# Tuning a minibinder against ComK

The target is the competence protein ComK from Bacillaceae.

Target sequence: MRSEEKPEYIIEKQTKAIMTKNTTYYRTQILEGGKKRHSSYTLEHILDQSCIAFGSSLKGRKDAVKEILHSASKLPVPIDTDSGLYMLPTSSLKSNDCVWLAYHHIKFYEGRDDKTFIGFRDGTGIYVNASYNIIDMQHKRTSQLIIYFNREKIFGGRGST

Starting binder: LDNVEEIKLILKPISKGLVFIPYLMLLKNGKRRSFFEAVKPKDVLATYERFSKMLEKWAKKNQ

The predicted pose of the binder on its target:
């Protein structure tokens, strides 16, 4: 179901996680600070509109990230490289249990059987349906991406400001 | 714009025939803003124009 309601949710610095939550009236659940919010828009729509709000499409960002990381799947996506807003997925975007996590909100992650607990810096946490190895890989890949964009002002090859 | 110190853009062909378009604007007051995406060659000019308009608007707001 797609709502005509506006404004759409835009990922911002306080966004900790977004995930699919299909109900009669809502498609997506959002975690911010100590609050849960909901949206009638799909997870992918929110991601793309957030990317566009920060200047470029989800697809164009993913195609660039694919080159930077030399990887084709579960690509982390920078929403705003200037403020450090990077989102990383726990599984395929098409999966009903995919969660997108904000890198800067993650304090730690611990494996529990085939799932992983994500501890956020505000003392809250969630379980995600992905193994520790997958989360650790995604976290490290996002760190690599952050380094890439901060080596210098995006251009020039290397150095620092 | 008087408050712009530097603009960086170096187009890079990448795999599958895409072009990586990084676009960075640095202001004299130390603020910076950047955009990026990979696009088909036919979309490079439109993407550049869009990034340019957004960066100019942002620079005016941050004088």
């Amino acid at each position: 179901m797609r709502s005509e309601e506006k404004p759409e949710y835009i990922i911002e610095k306080q966004t900790k996680a977004i995930m699919t939550k299909n109900t009669t009236y809502y498609r997506t659940q959002i975690l911010e600070g100590g609050k849960k919010r909901h949206s009638s828009y799909t997870l992918e729509h929110i991601l793309d509109q957030s990317c566009i709000a920060f200047g470029s499409s989800l697809k164009g960002r993913k195609d660039a990230v694919k080159e930077i990381l030399h990887s084709a799947s579960k690509l982390p996506v920078p929403i705003d490289t200037d403020s450090g807003l990077y989102m990383l997925p726990t599984s395929s975007l098409k999966s009903n249990d995919c969660v997108w996590l904000a890198y800067h909100h993650i304090k730690f992650y611990e494996g529990r059987d085939d799932k992983t607990f994500i501890g956020f810096r505000d003392g809250t946490g969630i379980y995600v349906n992905a193994s520790y190895n997958i989360i650790d890989m995604q976290h490290k890949r996002t760190s690599q991406l952050i380094i890439y964009f901060n080596r210098e002002k995006i251009f020039g090859g290397r150095g620092s400001t | 714009l008087d408050n712009v110190e530097e603009i960086k853009l170096i187009l890079k062909p990448i795999s599958k025939g895409l072009v990586f378009i990084p676009y960075l604007m640095l202001l004299k007051n130390g603020k910076r803003r950047s955009f990026f995406e990979a696009v088909k060659p036919k979309d490079v000019l439109a993407t550049y124009e869009r990034f340019s308009k957004m960066l100019e608007k942002w620079a005016k707001k941050n004088q």

Every structure and outcome here is a computational prediction, and none comes from an assay.

## The second and third strands

Step 1 makes the change L18K in the binder's second strand, where Leu18 packs against the target's Asp63. This is predicted to destabilize the complex greatly, so the starting design remains the parent, the design each step builds on and is compared with. The variant has no reliable pose, and the contacts do not explain why a lysine near an aspartate fares so poorly.

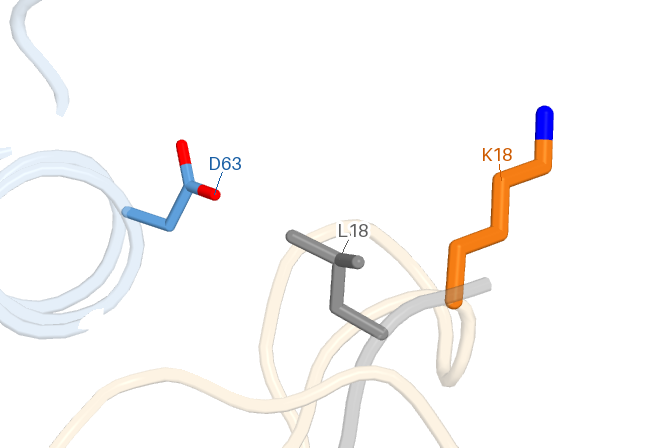
L18K beside Asp63, with the old side chain gray, the new one orange and target residues blue. Only one of the repeated predictions is pictured each time, with dashes for its possible hydrogen bonds; the text follows the consensus of the predictions, so the two can differ.

Step 2 tries R32Y in the third strand, where Arg32 only grazes the target's Asp82, Asn150 and Lys153. The predicted destabilization is large. No dependable pose emerges, but arginine's charge may matter near Asp82 even without close contact.

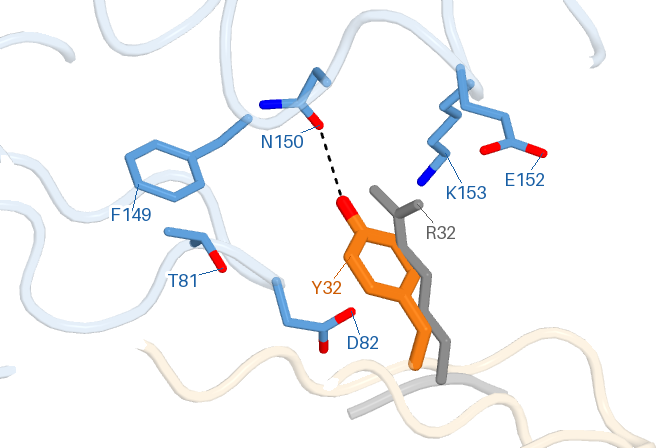
R32Y with the target's Asp82, Asn150 and Lys153.

In step 3, E37M replaces a third-strand glutamate lying against the target's Ser56 and Gly60. It is predicted to destabilize the complex. The pose is uncertain, though a long, nonpolar side chain plausibly suits this polar surface poorly.

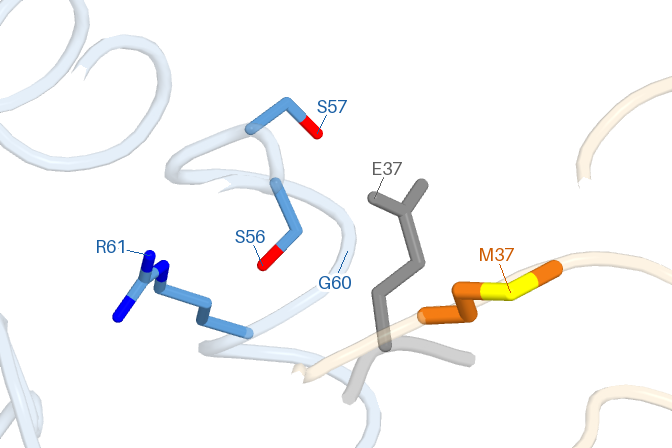
E37M with the target's Ser56, Ser57 and Gly60.

## The loop and the outer strands

Step 4, K16Y, alters a loop lysine close to a like charge, the target's Lys66. The complex is predicted to be far less stable, and the parent stays. Removing the repulsion is apparently not enough, and with no trustworthy pose the cause is unclear.

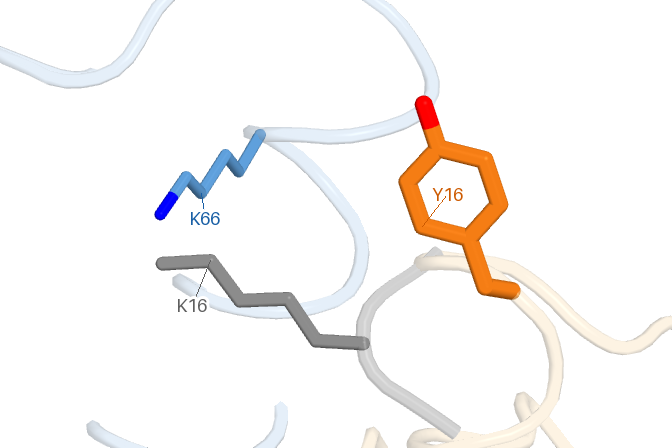
K16Y beside the target's Lys66.

Step 5 combines K8M, R32W, R33H and E37Q. Lys8 and Arg33 form salt bridges with the target's Glu152 and Asp80, respectively, while Arg32 lies near its Asp82 and Glu37 rests on its Ser56 and Gly60. The set is predicted to destabilize the complex severely. It yields no clear pose, and giving up both salt bridges is one possible reason.

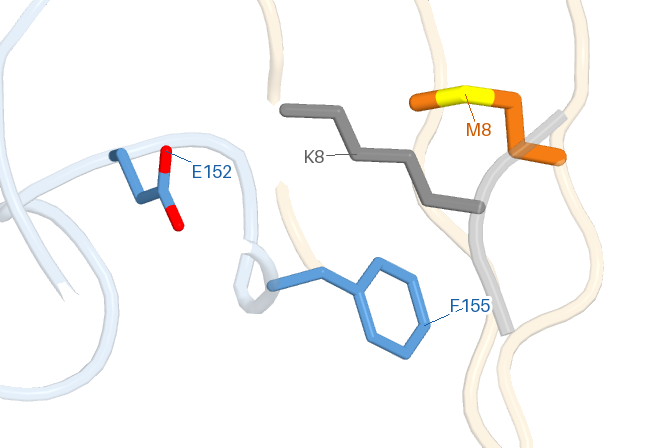
K8M with the target's Glu152 and Phe155.

## The third strand and its surroundings

Step 6 is A38R. Ala38 makes a backbone-to-backbone hydrogen bond with the target's Gly60 and nestles against its Asp63 and Ala64. A large loss of stability is predicted. The binder cannot be placed with confidence, perhaps because so close an approach to the target's helix leaves no room for arginine.

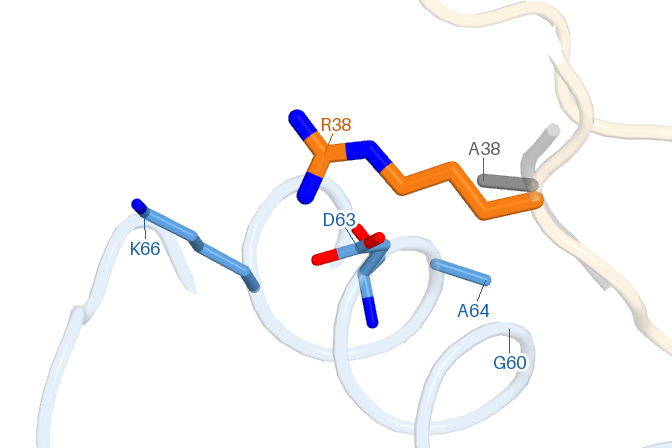
A38R with the target's Gly60, Asp63 and Ala64.

Step 7 joins R33H, E37Q, A38Y and R50D. Arg33 pairs with the target's Asp80, Glu37 and Ala38 flank its Gly60, and Arg50, in the binder's helix, hydrogen-bonds to the backbone of its Gly55. These changes are predicted to destabilize the complex greatly. The pose is unresolved, and either crowding at position 38 or the lost arginine contacts could contribute.

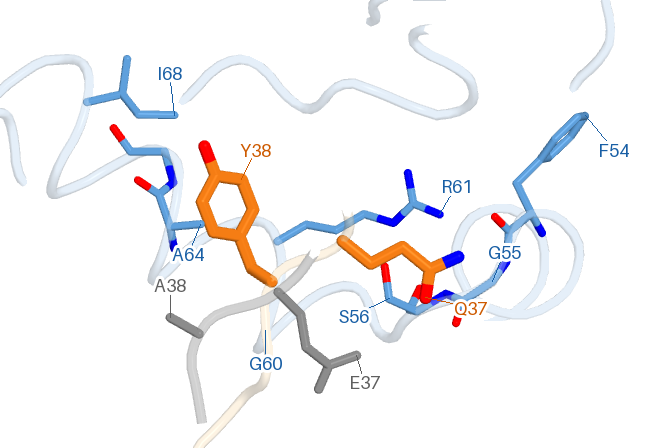
A38Y and E37Q with the target's Ser56, Gly60 and Ala64.

Step 8 changes only the glutamate on the target's Ser56 and Gly60, with E37L. The modelled complex is much less stable. There is no firm pose, but as with methionine, a sizeable hydrophobic group seems ill matched to this spot.

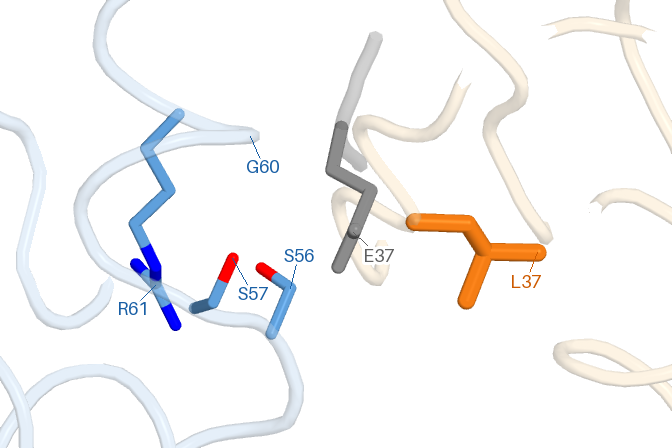
E37L with the target's Ser56, Ser57 and Gly60.

Step 9 brings L9G, I14E, L26V and E37F. Leu9 and Leu26 have no lasting target contact, Ile14 packs on the target's Glu67, and Glu37 covers its Ser56 and Gly60. Predicted stability falls steeply. No reliable pose results, and the suspects include an acid facing Glu67, a strand loosened by glycine and another hydrophobic residue at position 37.

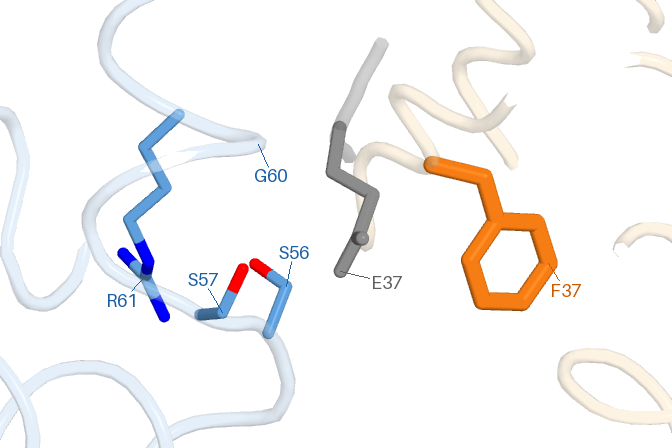
E37F with the target's Ser56, Gly60 and Arg61.

Step 10 applies E6R, K8G, R32N and F36A. Glu6 makes no regular contact, Lys8 pairs with the target's Glu152, and Arg32 skims its Asp82. Phe36 packs among the target's Arg61, Ala64, Pro78 and Phe149, with a backbone hydrogen bond to its Ser56. The group is predicted to destabilize the complex heavily. The pose is uncertain, and emptying the phenylalanine's pocket is a likely cost, though it is not tested alone.

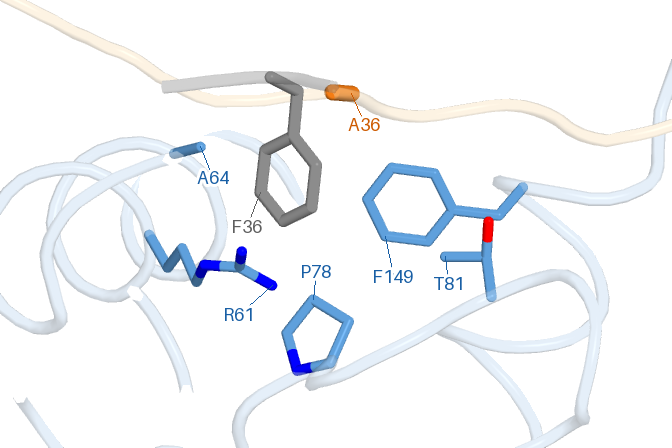
F36A with the target's Arg61, Ala64, Pro78 and Phe149.

Step 11, R32Q, revisits the arginine loosely touching the target's Asp82, Asn150 and Lys153. It is predicted to destabilize the complex. Gln32 hydrogen-bonds to the backbone of the target's Phe149 and Lys153, and several nearby contacts form, but the binder's Ser34 loses its hydrogen bonds to Asp82. The new contacts apparently cannot make up for those bonds and the missing charge.

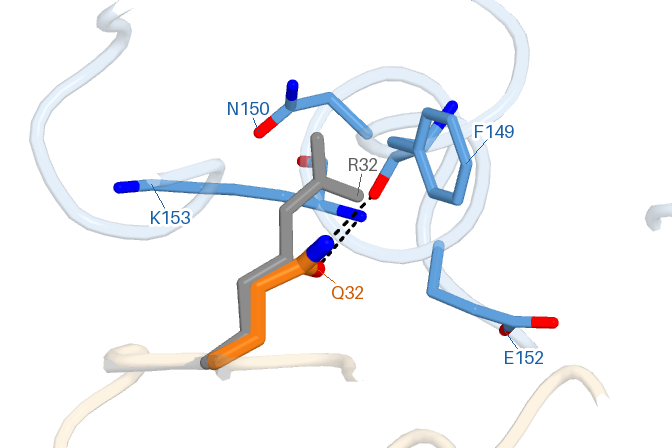
R32Q with the target's Phe149, Asn150 and Lys153.

Step 12 combines L9I, L24V, E37L and M54A. Neither leucine contacts the target consistently, while Glu37 lies on the target's Ser56 and Gly60, and Met54 on its Gly55. The prediction is a large destabilization, so the starting design is still the parent. No clear pose forms, and E37L, already costly alone, may be sufficient cause.

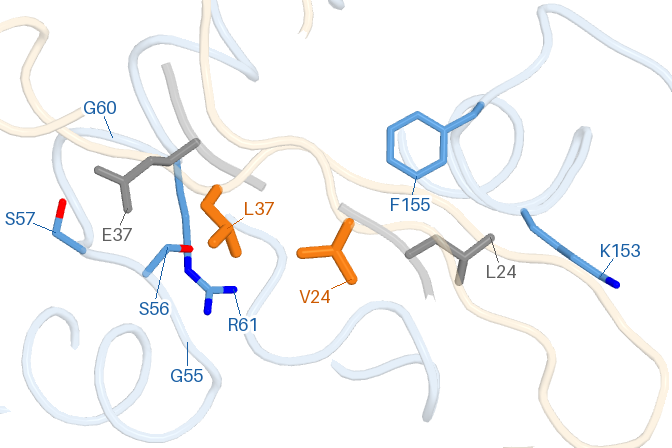
E37L and L24V with the target's Ser56, Gly60, Lys153 and Phe155.

## The second strand and its neighbors

Step 13, F20Y, adds a hydroxyl to a ring packed against the target's Ala64. This is predicted to stabilize the complex, and the variant becomes the parent. Tyr20 keeps that packing, and the binder's Glu37 gains a hydrogen bond to the target's Ser57. The hydroxyl has no evident partner, so the benefit may be indirect.

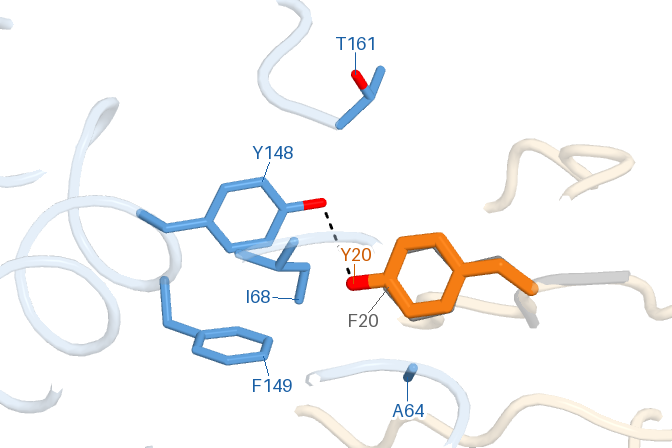
F20Y with the target's Ala64, Ile68 and Phe149.

Step 14 makes K12E, Y20H, F36L and F51H. Lys12 brushes the target's Tyr148 and Thr161, Tyr20 rests on its Ala64, Phe36 fills the pocket by its Pro78 and Phe149, and Phe51 packs on its Ser56. The complex is predicted to lose much of its stability, and the changes are dropped. No dependable pose remains, possibly because three packing rings give way to smaller side chains at once.

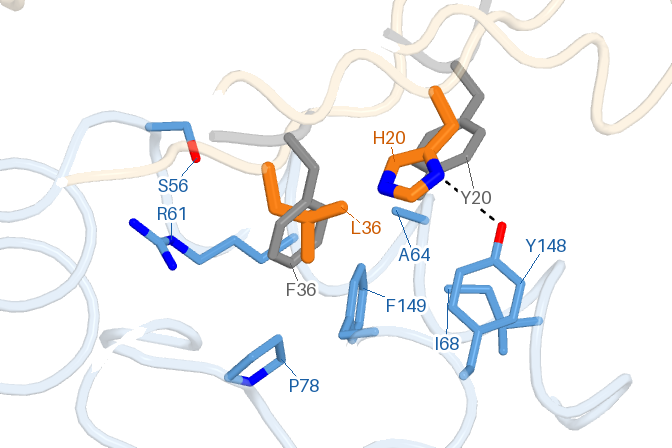
F36L and Y20H with the target's Ala64, Pro78 and Phe149.

Step 15, P22R, replaces a second-strand proline with no persistent target contact. It is predicted to stabilize the complex greatly and is carried forward. Arg22 packs on the target's Phe149 and Thr161 and hydrogen-bonds to the backbone of both. The binder's Lys8 also bonds to the backbone of the target's Gly159, while Glu37 lets go of Ser57. Arginine's reach probably recruits an unused patch, and removing proline may also help the strand.

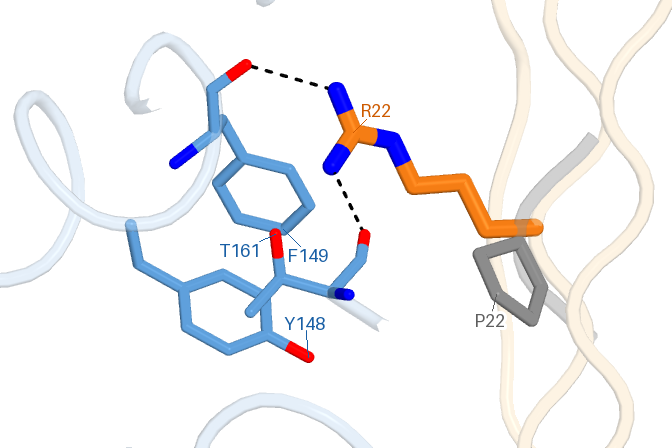
P22R with the target's Tyr148, Phe149 and Thr161.

## Around the target's Asp63 and Glu67

Step 16 combines K16D, L18K, R33K and E37T. In this parent, Lys16 has no steady partner, Leu18 packs on the target's Asp63, Arg33 forms salt bridges with its Asp80 and Asp82, and Glu37 lies on its Ser56 and Gly60. The set is predicted to stabilize the complex, and all four changes enter the parent.

Asp16 now forms a salt bridge with the target's Lys66, and Lys18 one with its Asp63, although each also sits near a like charge. Lys33 and Thr37 make only glancing contact, and Arg22 no longer packs on the target's Thr161. The new charge pairs may drive the gain, but no single change can be credited. L18K, very unfavorable alone in the starting design, seems to depend on its surroundings.

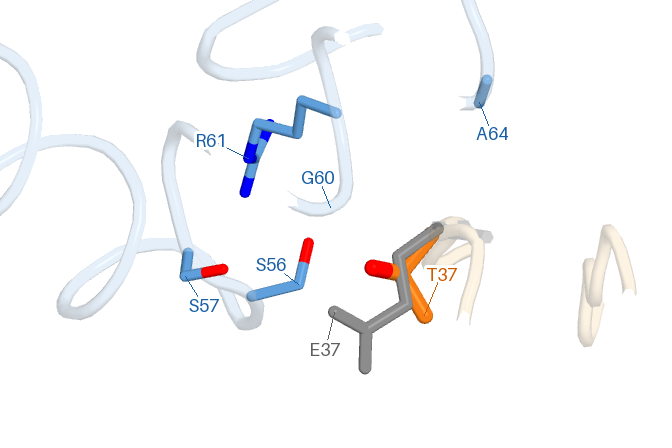
E37T with the target's Ser56, Gly60, Arg61 and Ala64.

Step 17 tries E6Y, K33Y, T37R and A38Q. Glu6 lacks a steady contact, Lys33 grazes the target's Asp80 and Asp82, Thr37 skims its Ser56 and Gly60, and Ala38 bonds to the Gly60 backbone. The changes are predicted to destabilize the complex sharply and are discarded. The pose is unreliable, and longer side chains at 37 and 38 may crowd the target's helix.

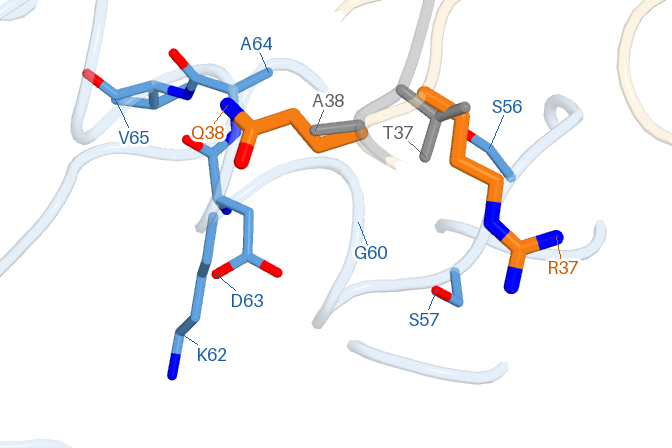
A38Q and T37R with the target's Ser56, Gly60, Asp63 and Ala64.

Step 18, I14F, enlarges a first-strand residue packed on the target's Glu67. Predicted stability is essentially unchanged, so the parent is kept. Phe14 also reaches the target's Ala64, and the binder's Asp16 no longer sits close to Asp63, but Ser15 loses its backbone hydrogen bond to Glu67. These effects may cancel.

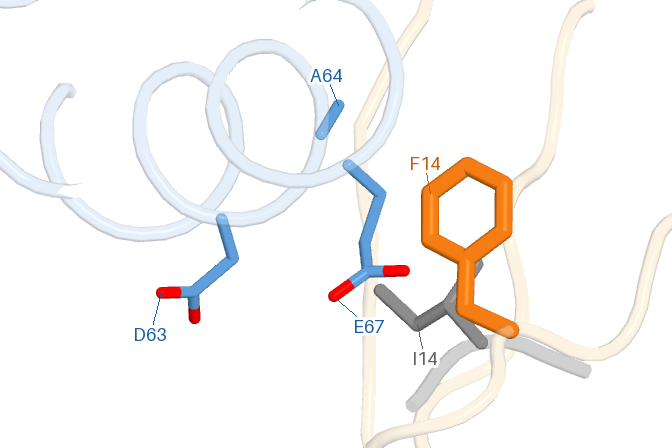
I14F with the target's Asp63, Ala64 and Glu67.

## What ComK wants from a binder

The best design comes from step 16 and carries K16D, L18K, F20Y, P22R, R33K and E37T. Its modelled interface is confident, and its complex is predicted to be far more stable than the starting one.

Final binder: LDNVEEIKLILKPISDGKVYIRYLMLLKNGKRKSFFTAVKPKDVLATYERFSKMLEKWAKKNQ

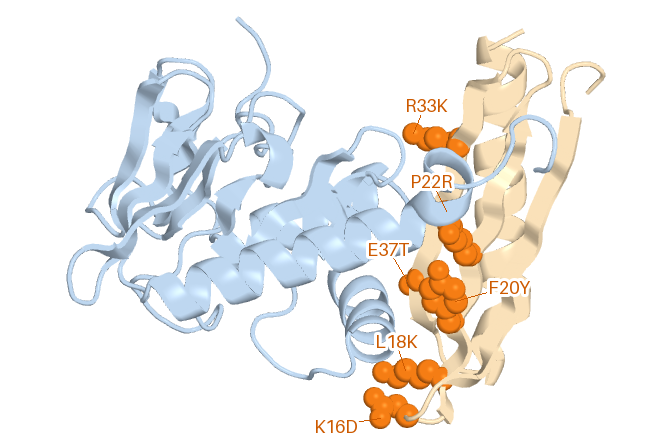
The final complex, with the target pale blue, the binder pale orange and side chains that differ from the start as orange spheres.

The predictions favor a third strand held close to the target, with Ser34 hydrogen-bonding to the target's Thr81 and Asp82, aromatic Phe36 in the pocket by its Pro78 and Phe149, and small Ala38 against its Gly60. The binder's Phe35, Arg50, Phe51 and Met54 cover the target's Phe54 to Ser56, though none is tested alone.

The clearest predicted gains are tyrosine at binder position 20, over the target's Ala64, and arginine at 22, reaching its Phe149. At the rim, the models favor complementary charges: Lys8 facing the target's Glu152 and, as part of a combined change, Asp16 and Lys18 facing its Lys66 and Asp63.

The predictions argue against bulk at binder position 38, large hydrophobic residues at 37, tyrosine at 16, lysine at 18 as a lone change to the starting design, and replacing Arg32, however slight its contacts look.